# Swapping side chains on a minibinder for a mussel NTR domain

A loop serine, right beside a cysteine, marks the site studied here on an NTR domain-containing protein from Mytilus. Its partner is a 94-residue minibinder. All structures are computed, and every verdict on binding is a prediction from a modelled interface, not a measurement.

Target sequence: MFILFREEAFCRAAFVIRGIVKNSRTLASSWVEFDVEVKDNFKNKVNNMIKVRSPKNSCGVRLTTGSEYLITGEVRSDSLYGRFYYTRLCVWVQILWQNISKDTQTALKTGTFTTC

Starting binder: NKQKKINKAYRDELKEASAFFKEKFSQFKEYAKTFSKDEFNMLLSIAKMMLEVIKETYEEVKKKSDSPKLIKKYKSLVKAIEELIKQIEEALNQ

Backbone model:
């Protein structure tokens, strides 16, 4: 089976959200940081507005301000700046919500994937 | 010294990005007969983002690297991603 967004992808992620990108910025030439308004939270509680970082390199992501995405990733910790949400193209999911199948959208909203 | 560090950084990025591309190409080849329209659209979304990122990196590598081999490898990856996108779009138009 093609790697659909299913139990395996859901279970390996520390967060799974539907979110609208409100803003982005470059940090220290090494990172891109996105301000994301969380519309749906499918795994682990996150705030309604979070910051998501991605490396500024060949495995980074390009998210359009105003667009709505399914975003997955991990939580990282930095002793100086605390915990932050992290995603990148080569490992995690960042797909426009409109491109997520209706069946997958329903499965996310009804908690079908929670049997990790 | 400086140039060697620049080339190493881009080579390491290329290695990871190429592995990700090969995984997506392999997924397309293995499952193309069973993919739904939605599955092709999801893979297409991923491939288009990969192309955007790798095209940007290729332009940087052309400016900063003194290695023709490295520049050629990035160019080849761009072309390979473009070909994958074309094949997915052809499958969607069936």

That serine is the target's Ser58, initially surrounded by the binder's Glu13, Val53, Ile54 and Thr57. The binder's first helix also sets Glu16 and Phe20 against the target loop from Arg88 to Cys90, while its second helix runs past target Arg62 and Ile95.

Each step makes one or more swaps in the binder and is compared with the baseline, the best design so far. Swaps carry forward only when they improve on it.

## Step 1: E13L

Q: True or false: E13L is predicted to cost the binder some binding.

A: True, a great deal. In the first helix, Glu13 rests against target Asn57 and Ser58, hydrogen bonding to the serine's backbone and side chain. Leucine's side chain cannot form such bonds, which may be why no reliable pose emerges.

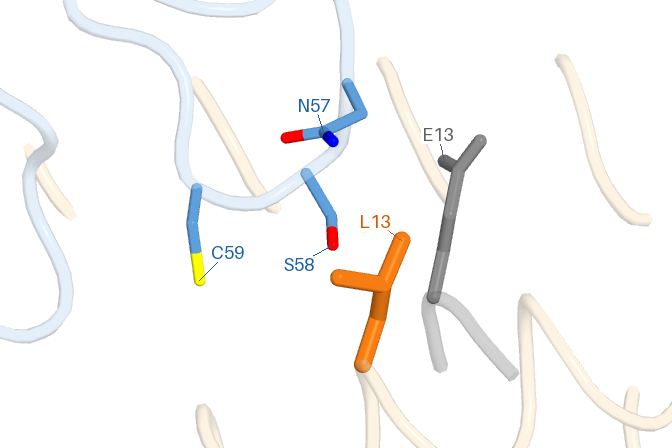
E13L, with the old side chain gray, the new one orange, and target Asn57, Ser58 and Cys59 blue. Throughout, dashed lines are the polar contacts of just the one model drawn; a bond that most other predictions lack is treated as absent in the text.

## Step 2: F20I

Q: What does F20I do to the predicted strength of the complex?

A: It weakens it severely. Phe20 lies against target Leu89 and Cys90, while the isoleucine variant cannot be placed with confidence. A shorter, branched side chain probably cannot cover this nonpolar patch as the ring does.

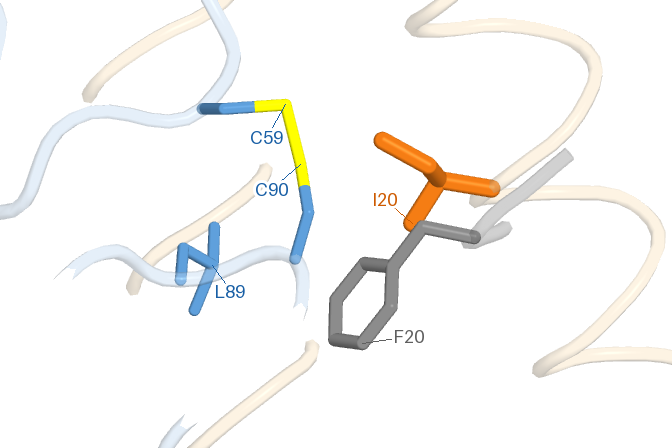
F20I beside target Cys59, Leu89 and Cys90.

## Step 3: E13H and S45P

Q: Could you say whether the binder is expected to attach better after E13H and S45P?

A: No, far less well, and its placement is uncertain. Histidine removes the carboxylate facing target Ser58. Proline may distort the second helix where Ser45 grazes target Ile95, Leu96 and Asn99. Either swap could be responsible.

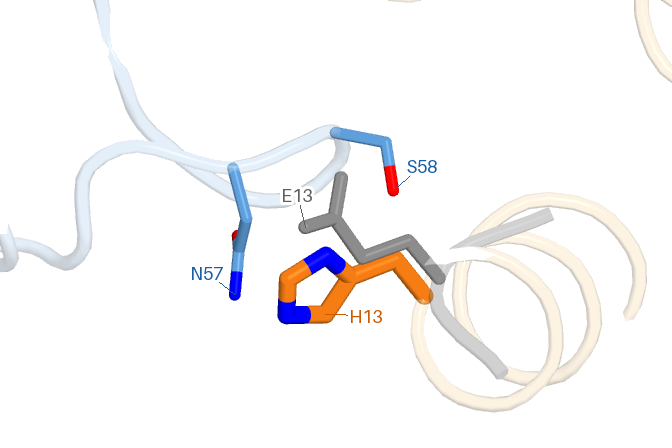
E13H beside target Asn57 and Ser58.

## Step 4: M49Q

Q: True or false: M49Q would cost some predicted binding.

A: False; it gains binding. In the second helix, Met49 touches target Val61 and Leu89. Glutamine keeps those contacts and adds a hydrogen bond to the backbone of target Arg62, the likely source of the gain.

Elsewhere, binder Ala17 meets target Ser58 as binder Thr57 loses its hydrogen bond there, and binder Glu39 replaces Tyr31 in packing against target Met1. M49Q joins the baseline.

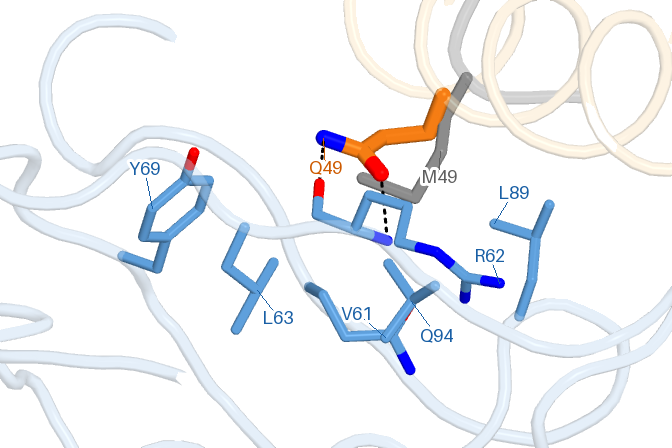
M49Q among target Val61, Arg62, Tyr69 and Leu89.

## Step 5: F20L and M50F

Q: What do F20L and M50F do to the modelled complex?

A: They weaken it greatly. Binder Phe20 and Met50 meet target Leu89 from different helices. Shrinking one and enlarging the other may spoil their shared fit, but there is no dependable pose to confirm it.

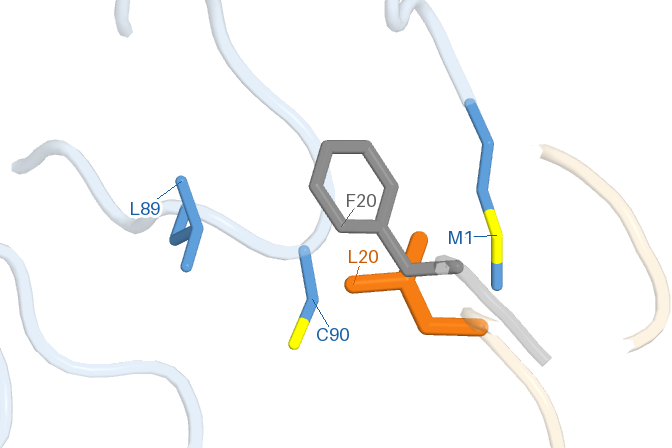
F20L near target Met1, Leu89 and Cys90.

## Step 6: S45Y

Q: After S45Y, is the binder predicted to attach better?

A: No, much less well. Ser45 only skims target Ile95, Leu96 and Asn99, and tyrosine leaves the binding arrangement unresolved. Its rigid ring may be too bulky for the gap beside this strand.

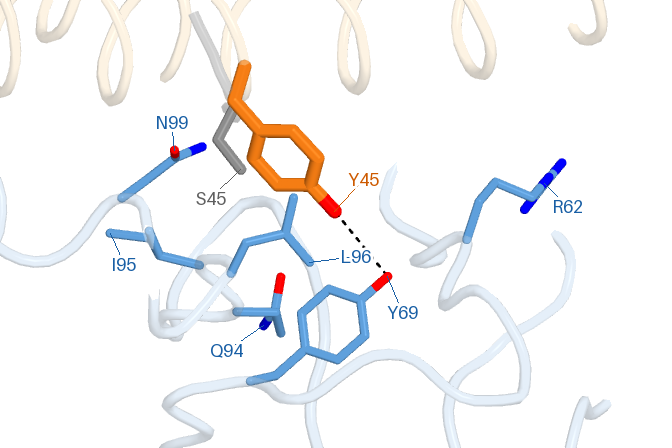
S45Y facing target Gln94, Ile95, Leu96 and Asn99.

## Step 7: E16L

Q: True or false: E16L is expected to cost binding.

A: True, and heavily. Glu16 lies along target Cys59 and Cys90 and forms a salt bridge with target Arg88. Leucine offers nonpolar surface but no charge, and yields no trustworthy pose, suggesting that the salt bridge matters.

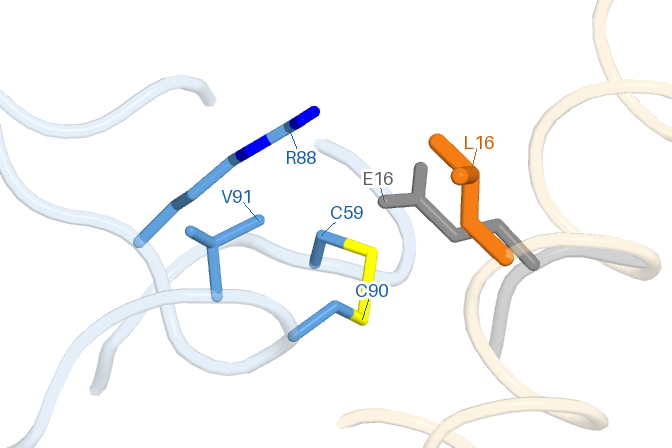
E16L beside target Cys59, Arg88 and Cys90.

## Step 8: F20M and E52R

Q: What do F20M and E52R do to predicted binding strength?

A: They reduce it sharply, leaving the binder's position in doubt. Methionine removes the ring over target Leu89 and Cys90. In the second helix, arginine puts a positive charge where Glu52 touches the target's positive Arg62. Both are plausible causes.

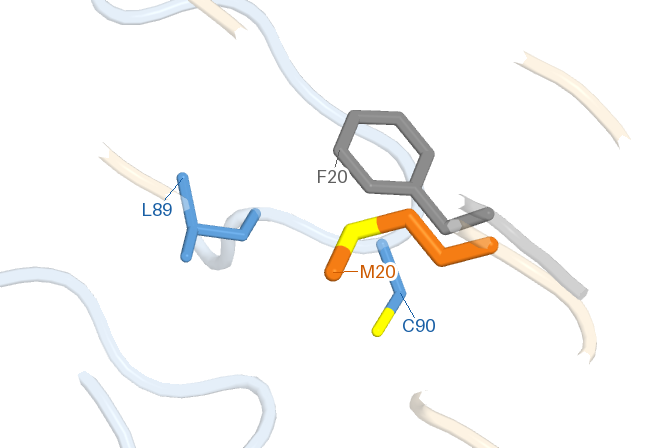
F20M beside target Leu89 and Cys90.

## Step 9: E13Q, E39Q and Q49K

Q: Could you say whether E13Q, E39Q and Q49K improve modelled attachment?

A: No, it is far poorer, with no credible pose. The glutamines neutralize the acids facing target Ser58 and Met1, while lysine replaces the amide bonded to target Arg62's backbone and might repel that arginine. Their effects cannot be separated.

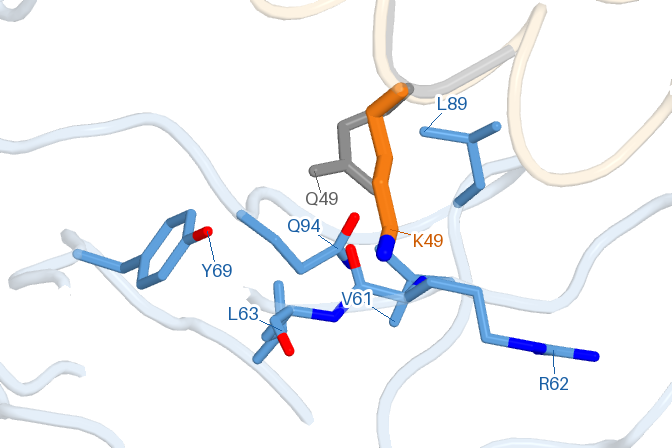
Q49K, laid onto the earlier design's pose, near target Val61, Arg62 and Leu89.

## Step 10: E39Q and E56K

Q: True or false: E39Q with E56K would lower predicted binding.

A: True, by a wide margin. In the second helix, Glu39 touches target Met1 and Glu56 forms a salt bridge with target Arg62. The variant has no settled placement. Turning that attraction into repulsion is the likelier cause, though E39Q may contribute.

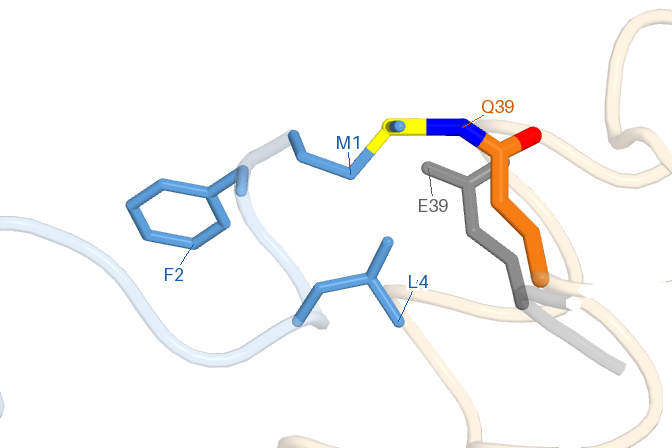
E39Q near target Met1, Phe2 and Leu4.

## Step 11: E16I, D38W and E39D

Q: What do E16I, D38W and E39D do to the computed strength of the complex?

A: They weaken it drastically, and the new contacts are unclear. Isoleucine cannot keep the salt bridge to target Arg88, tryptophan adds bulk by target Ser101, and aspartate shortens the reach toward target Met1. Any of these could hurt.

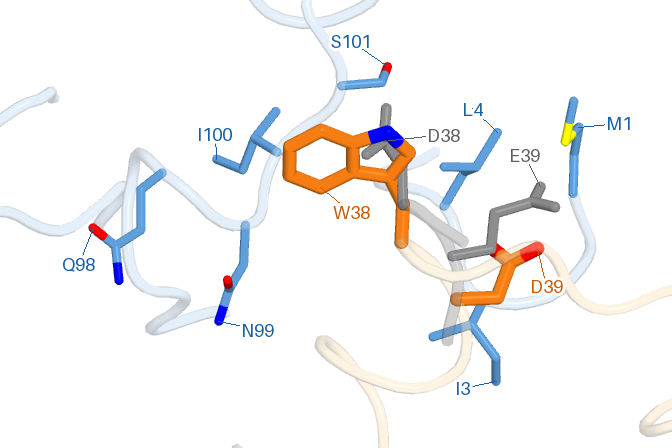
D38W and E39D near target Met1, Leu4, Asn99 and Ser101.

## Step 12: E16T

Q: Is the binder expected to attach better after E16T?

A: No, far less well, and no convincing pose appears. Threonine is polar, but short and uncharged. Together with E16L, this suggests that the position needs glutamate's reach along target Cys59 and Cys90 and its charge against target Arg88.

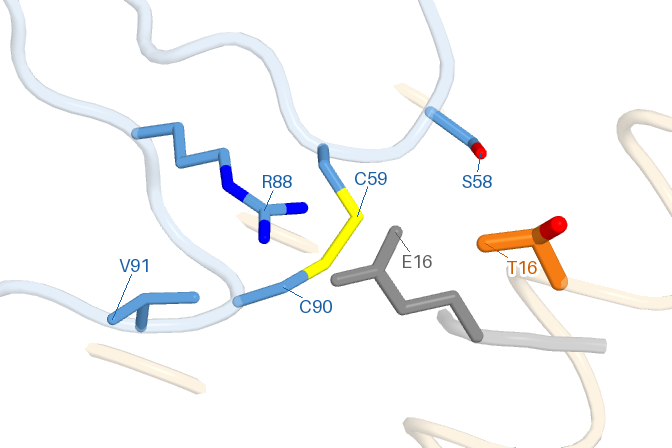
E16T beside target Cys59, Arg88 and Cys90.

## Step 13: S45E

Q: True or false: S45E is predicted to sacrifice binding.

A: False; binding improves. Where serine hardly reaches, glutamate lies against target Ile95 and Leu96 and hydrogen bonds to the Leu96 backbone and to target Asn99. A flexible chain with a polar tip seems to fit where tyrosine does not.

Binder Gln27 regains contact with target Ile3, and binder Ala17 leaves target Ser58. S45E enters the baseline.

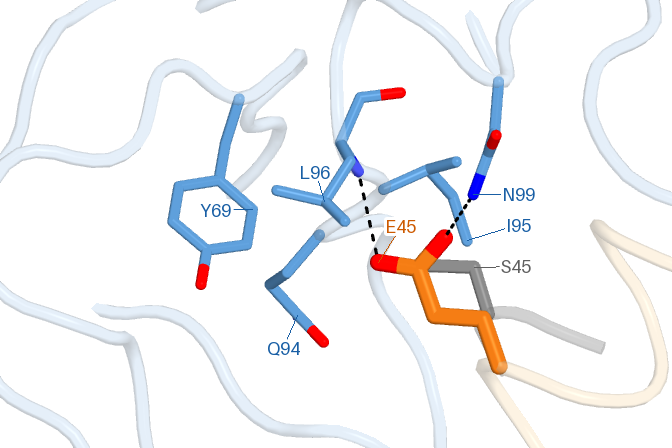
S45E facing target Gln94, Ile95, Leu96 and Asn99.

## Step 14: T34S and E52Q

Q: What do T34S and E52Q do to the predicted strength of the complex?

A: They strengthen it. Position 34, in the first helix, has no steady target contact before or after, and Gln52 touches target Arg62 as Glu52 does. Binder Ala17 returns to target Ser58, but the contacts do not clearly explain the gain. Both swaps carry forward.

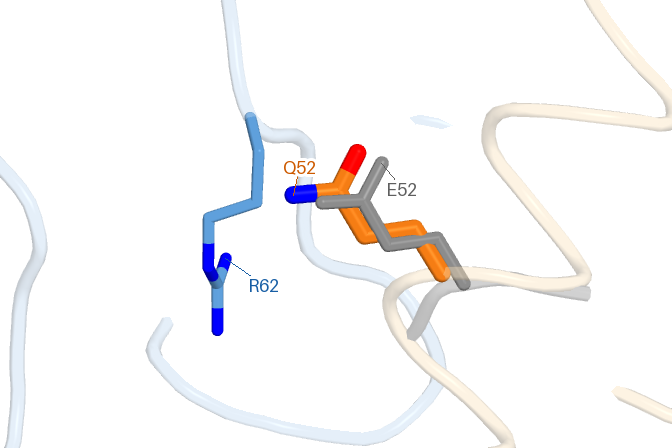
E52Q beside target Arg62.

## Step 15: E16Y, E45Y and I54T

Q: Could you say whether E16Y, E45Y and I54T give better predicted attachment?

A: No, much worse, with no reliable placement. The tyrosines replace the acid paired with target Arg88 and the acid bonded to target Leu96 and Asn99. Threonine trims the nonpolar surface against target Ser58. The loss cannot be assigned to one swap.

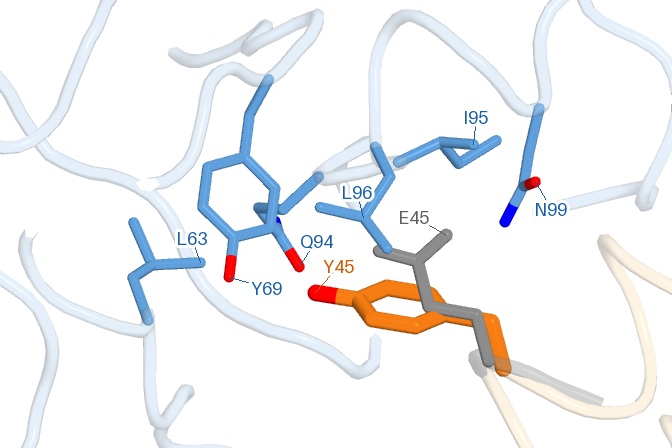
E45Y near target Tyr69, Ile95, Leu96 and Asn99.

## Step 16: E13N and S26N

Q: True or false: E13N with S26N would cost modelled binding.

A: True, a large amount. Asn13 touches target Asn57 and makes a backbone hydrogen bond with target Ser58, but lacks glutamate's fuller bonding to that serine. Binder Ala17 and Tyr74 also lose their contacts with it, while binder Leu43 meets target Leu4.

Position 26, in the first helix, makes no steady contact either way, so the missing carboxylate is the likelier cause.

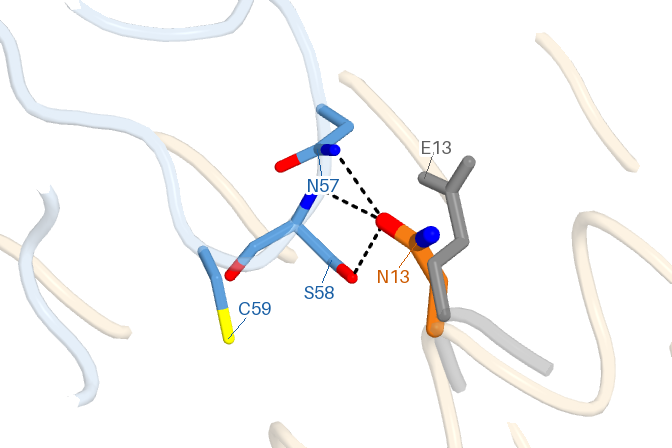
E13N beside target Asn57, Ser58 and Cys59.

## Step 17: E13D, D38S and Q52I

Q: What do E13D, D38S and Q52I do to computed binding strength?

A: They increase it. Asp13 gives up contact with target Asn57 but keeps the charge and the hydrogen bonds to target Ser58. Where Asp38 only brushes target Asn99 and Ser101, Ser38 hydrogen bonds to their backbones and nestles against Ser101. Ile52 stays against target Arg62, plausibly along its nonpolar stem.

Binder Gln49 and Val53 add packing against target Arg62 and Gly60, respectively. At target Ser58, binder Thr57 regains its hydrogen bond while Ala17 and Tyr74 lose their contacts. No single swap can take the credit, and all three join the baseline.

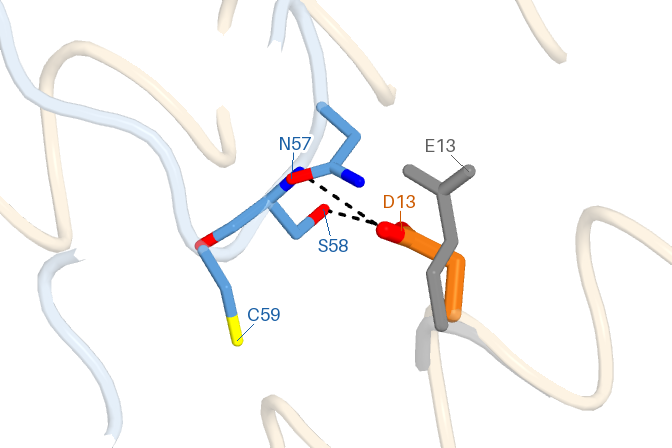
E13D beside target Asn57, Ser58 and Cys59.

## Step 18: E39Y and E56D

Q: After E39Y and E56D, is the binder predicted to attach better?

A: No, about as before. Position 39 trades target Met1 for Leu4, and Asp56 preserves the salt bridge to target Arg62. Binder Tyr31 gains a hydrogen bond to target Ile3's backbone, but binder Ser38 and Met42 lose contacts with target Asn99, as does Val53 with target Gly60. These changes may cancel out, and the baseline stays.

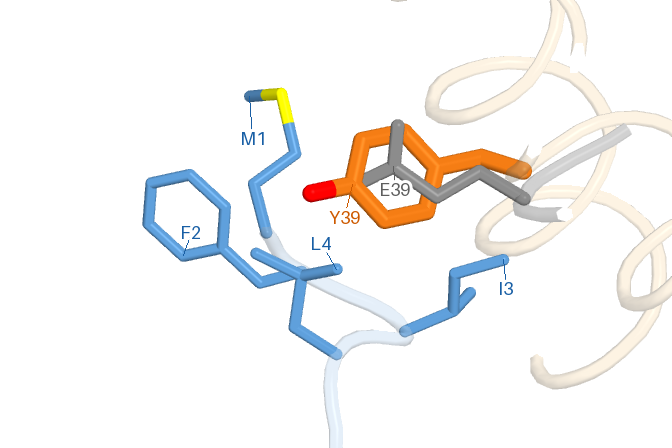
E39Y near target Met1, Phe2, Ile3 and Leu4.

## Step 19: Q49I

Q: True or false: Q49I is expected to cost some binding.

A: True, binding is lost. Isoleucine still touches target Leu89 but loses glutamine's packing and backbone hydrogen bond at target Arg62. Binder Ile52 and Val53 also let go of target Arg62 and Gly60, respectively. As with methionine, nonpolar contact alone seems to offer less, so Gln49 stays.

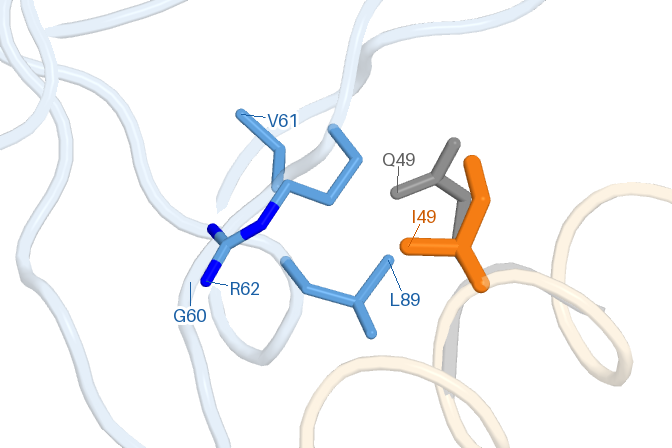
Q49I among target Gly60, Val61, Arg62 and Leu89.

## The resulting design

The best design comes from step 17 and is predicted to bind far better than the start. It carries E13D, T34S, D38S, S45E, M49Q and E52I, the last by way of glutamine.

Final binder: NKQKKINKAYRDDLKEASAFFKEKFSQFKEYAKSFSKSEFNMLLEIAKQMLIVIKETYEEVKKKSDSPKLIKKYKSLVKAIEELIKQIEEALNQ

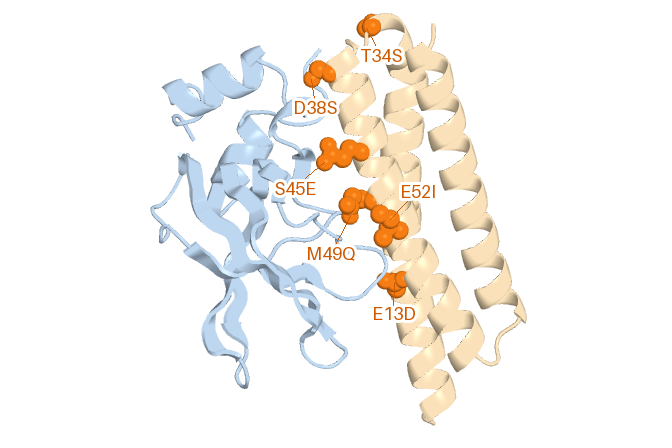
The whole final complex, with the target pale blue, the binder pale orange, and side chains that differ from the start as orange spheres.

## What this target wants from a binder

On the binder's first helix, the predictions favor an acid at position 13, either glutamate or aspartate, to hydrogen bond with target Ser58. They also favor Glu16 opposite target Arg88, and the Phe20 ring over target Leu89 and Cys90.

On the second helix, they favor side chains that both pack and hydrogen bond to the target's backbone: Glu45 at target Leu96 and Gln49 at target Arg62, each supported by a single swap. Binder Ser38, an uncharged residue at 52 and an acid at 56 also look favorable, though that evidence comes from combined swaps.

The predictions argue against removing the binder's acids at 13 or 16, replacing its ring at 20 with an aliphatic chain, putting tyrosine at 45, or making 49 purely nonpolar. Less directly, they warn against proline within the second helix and positive charges facing target Arg62.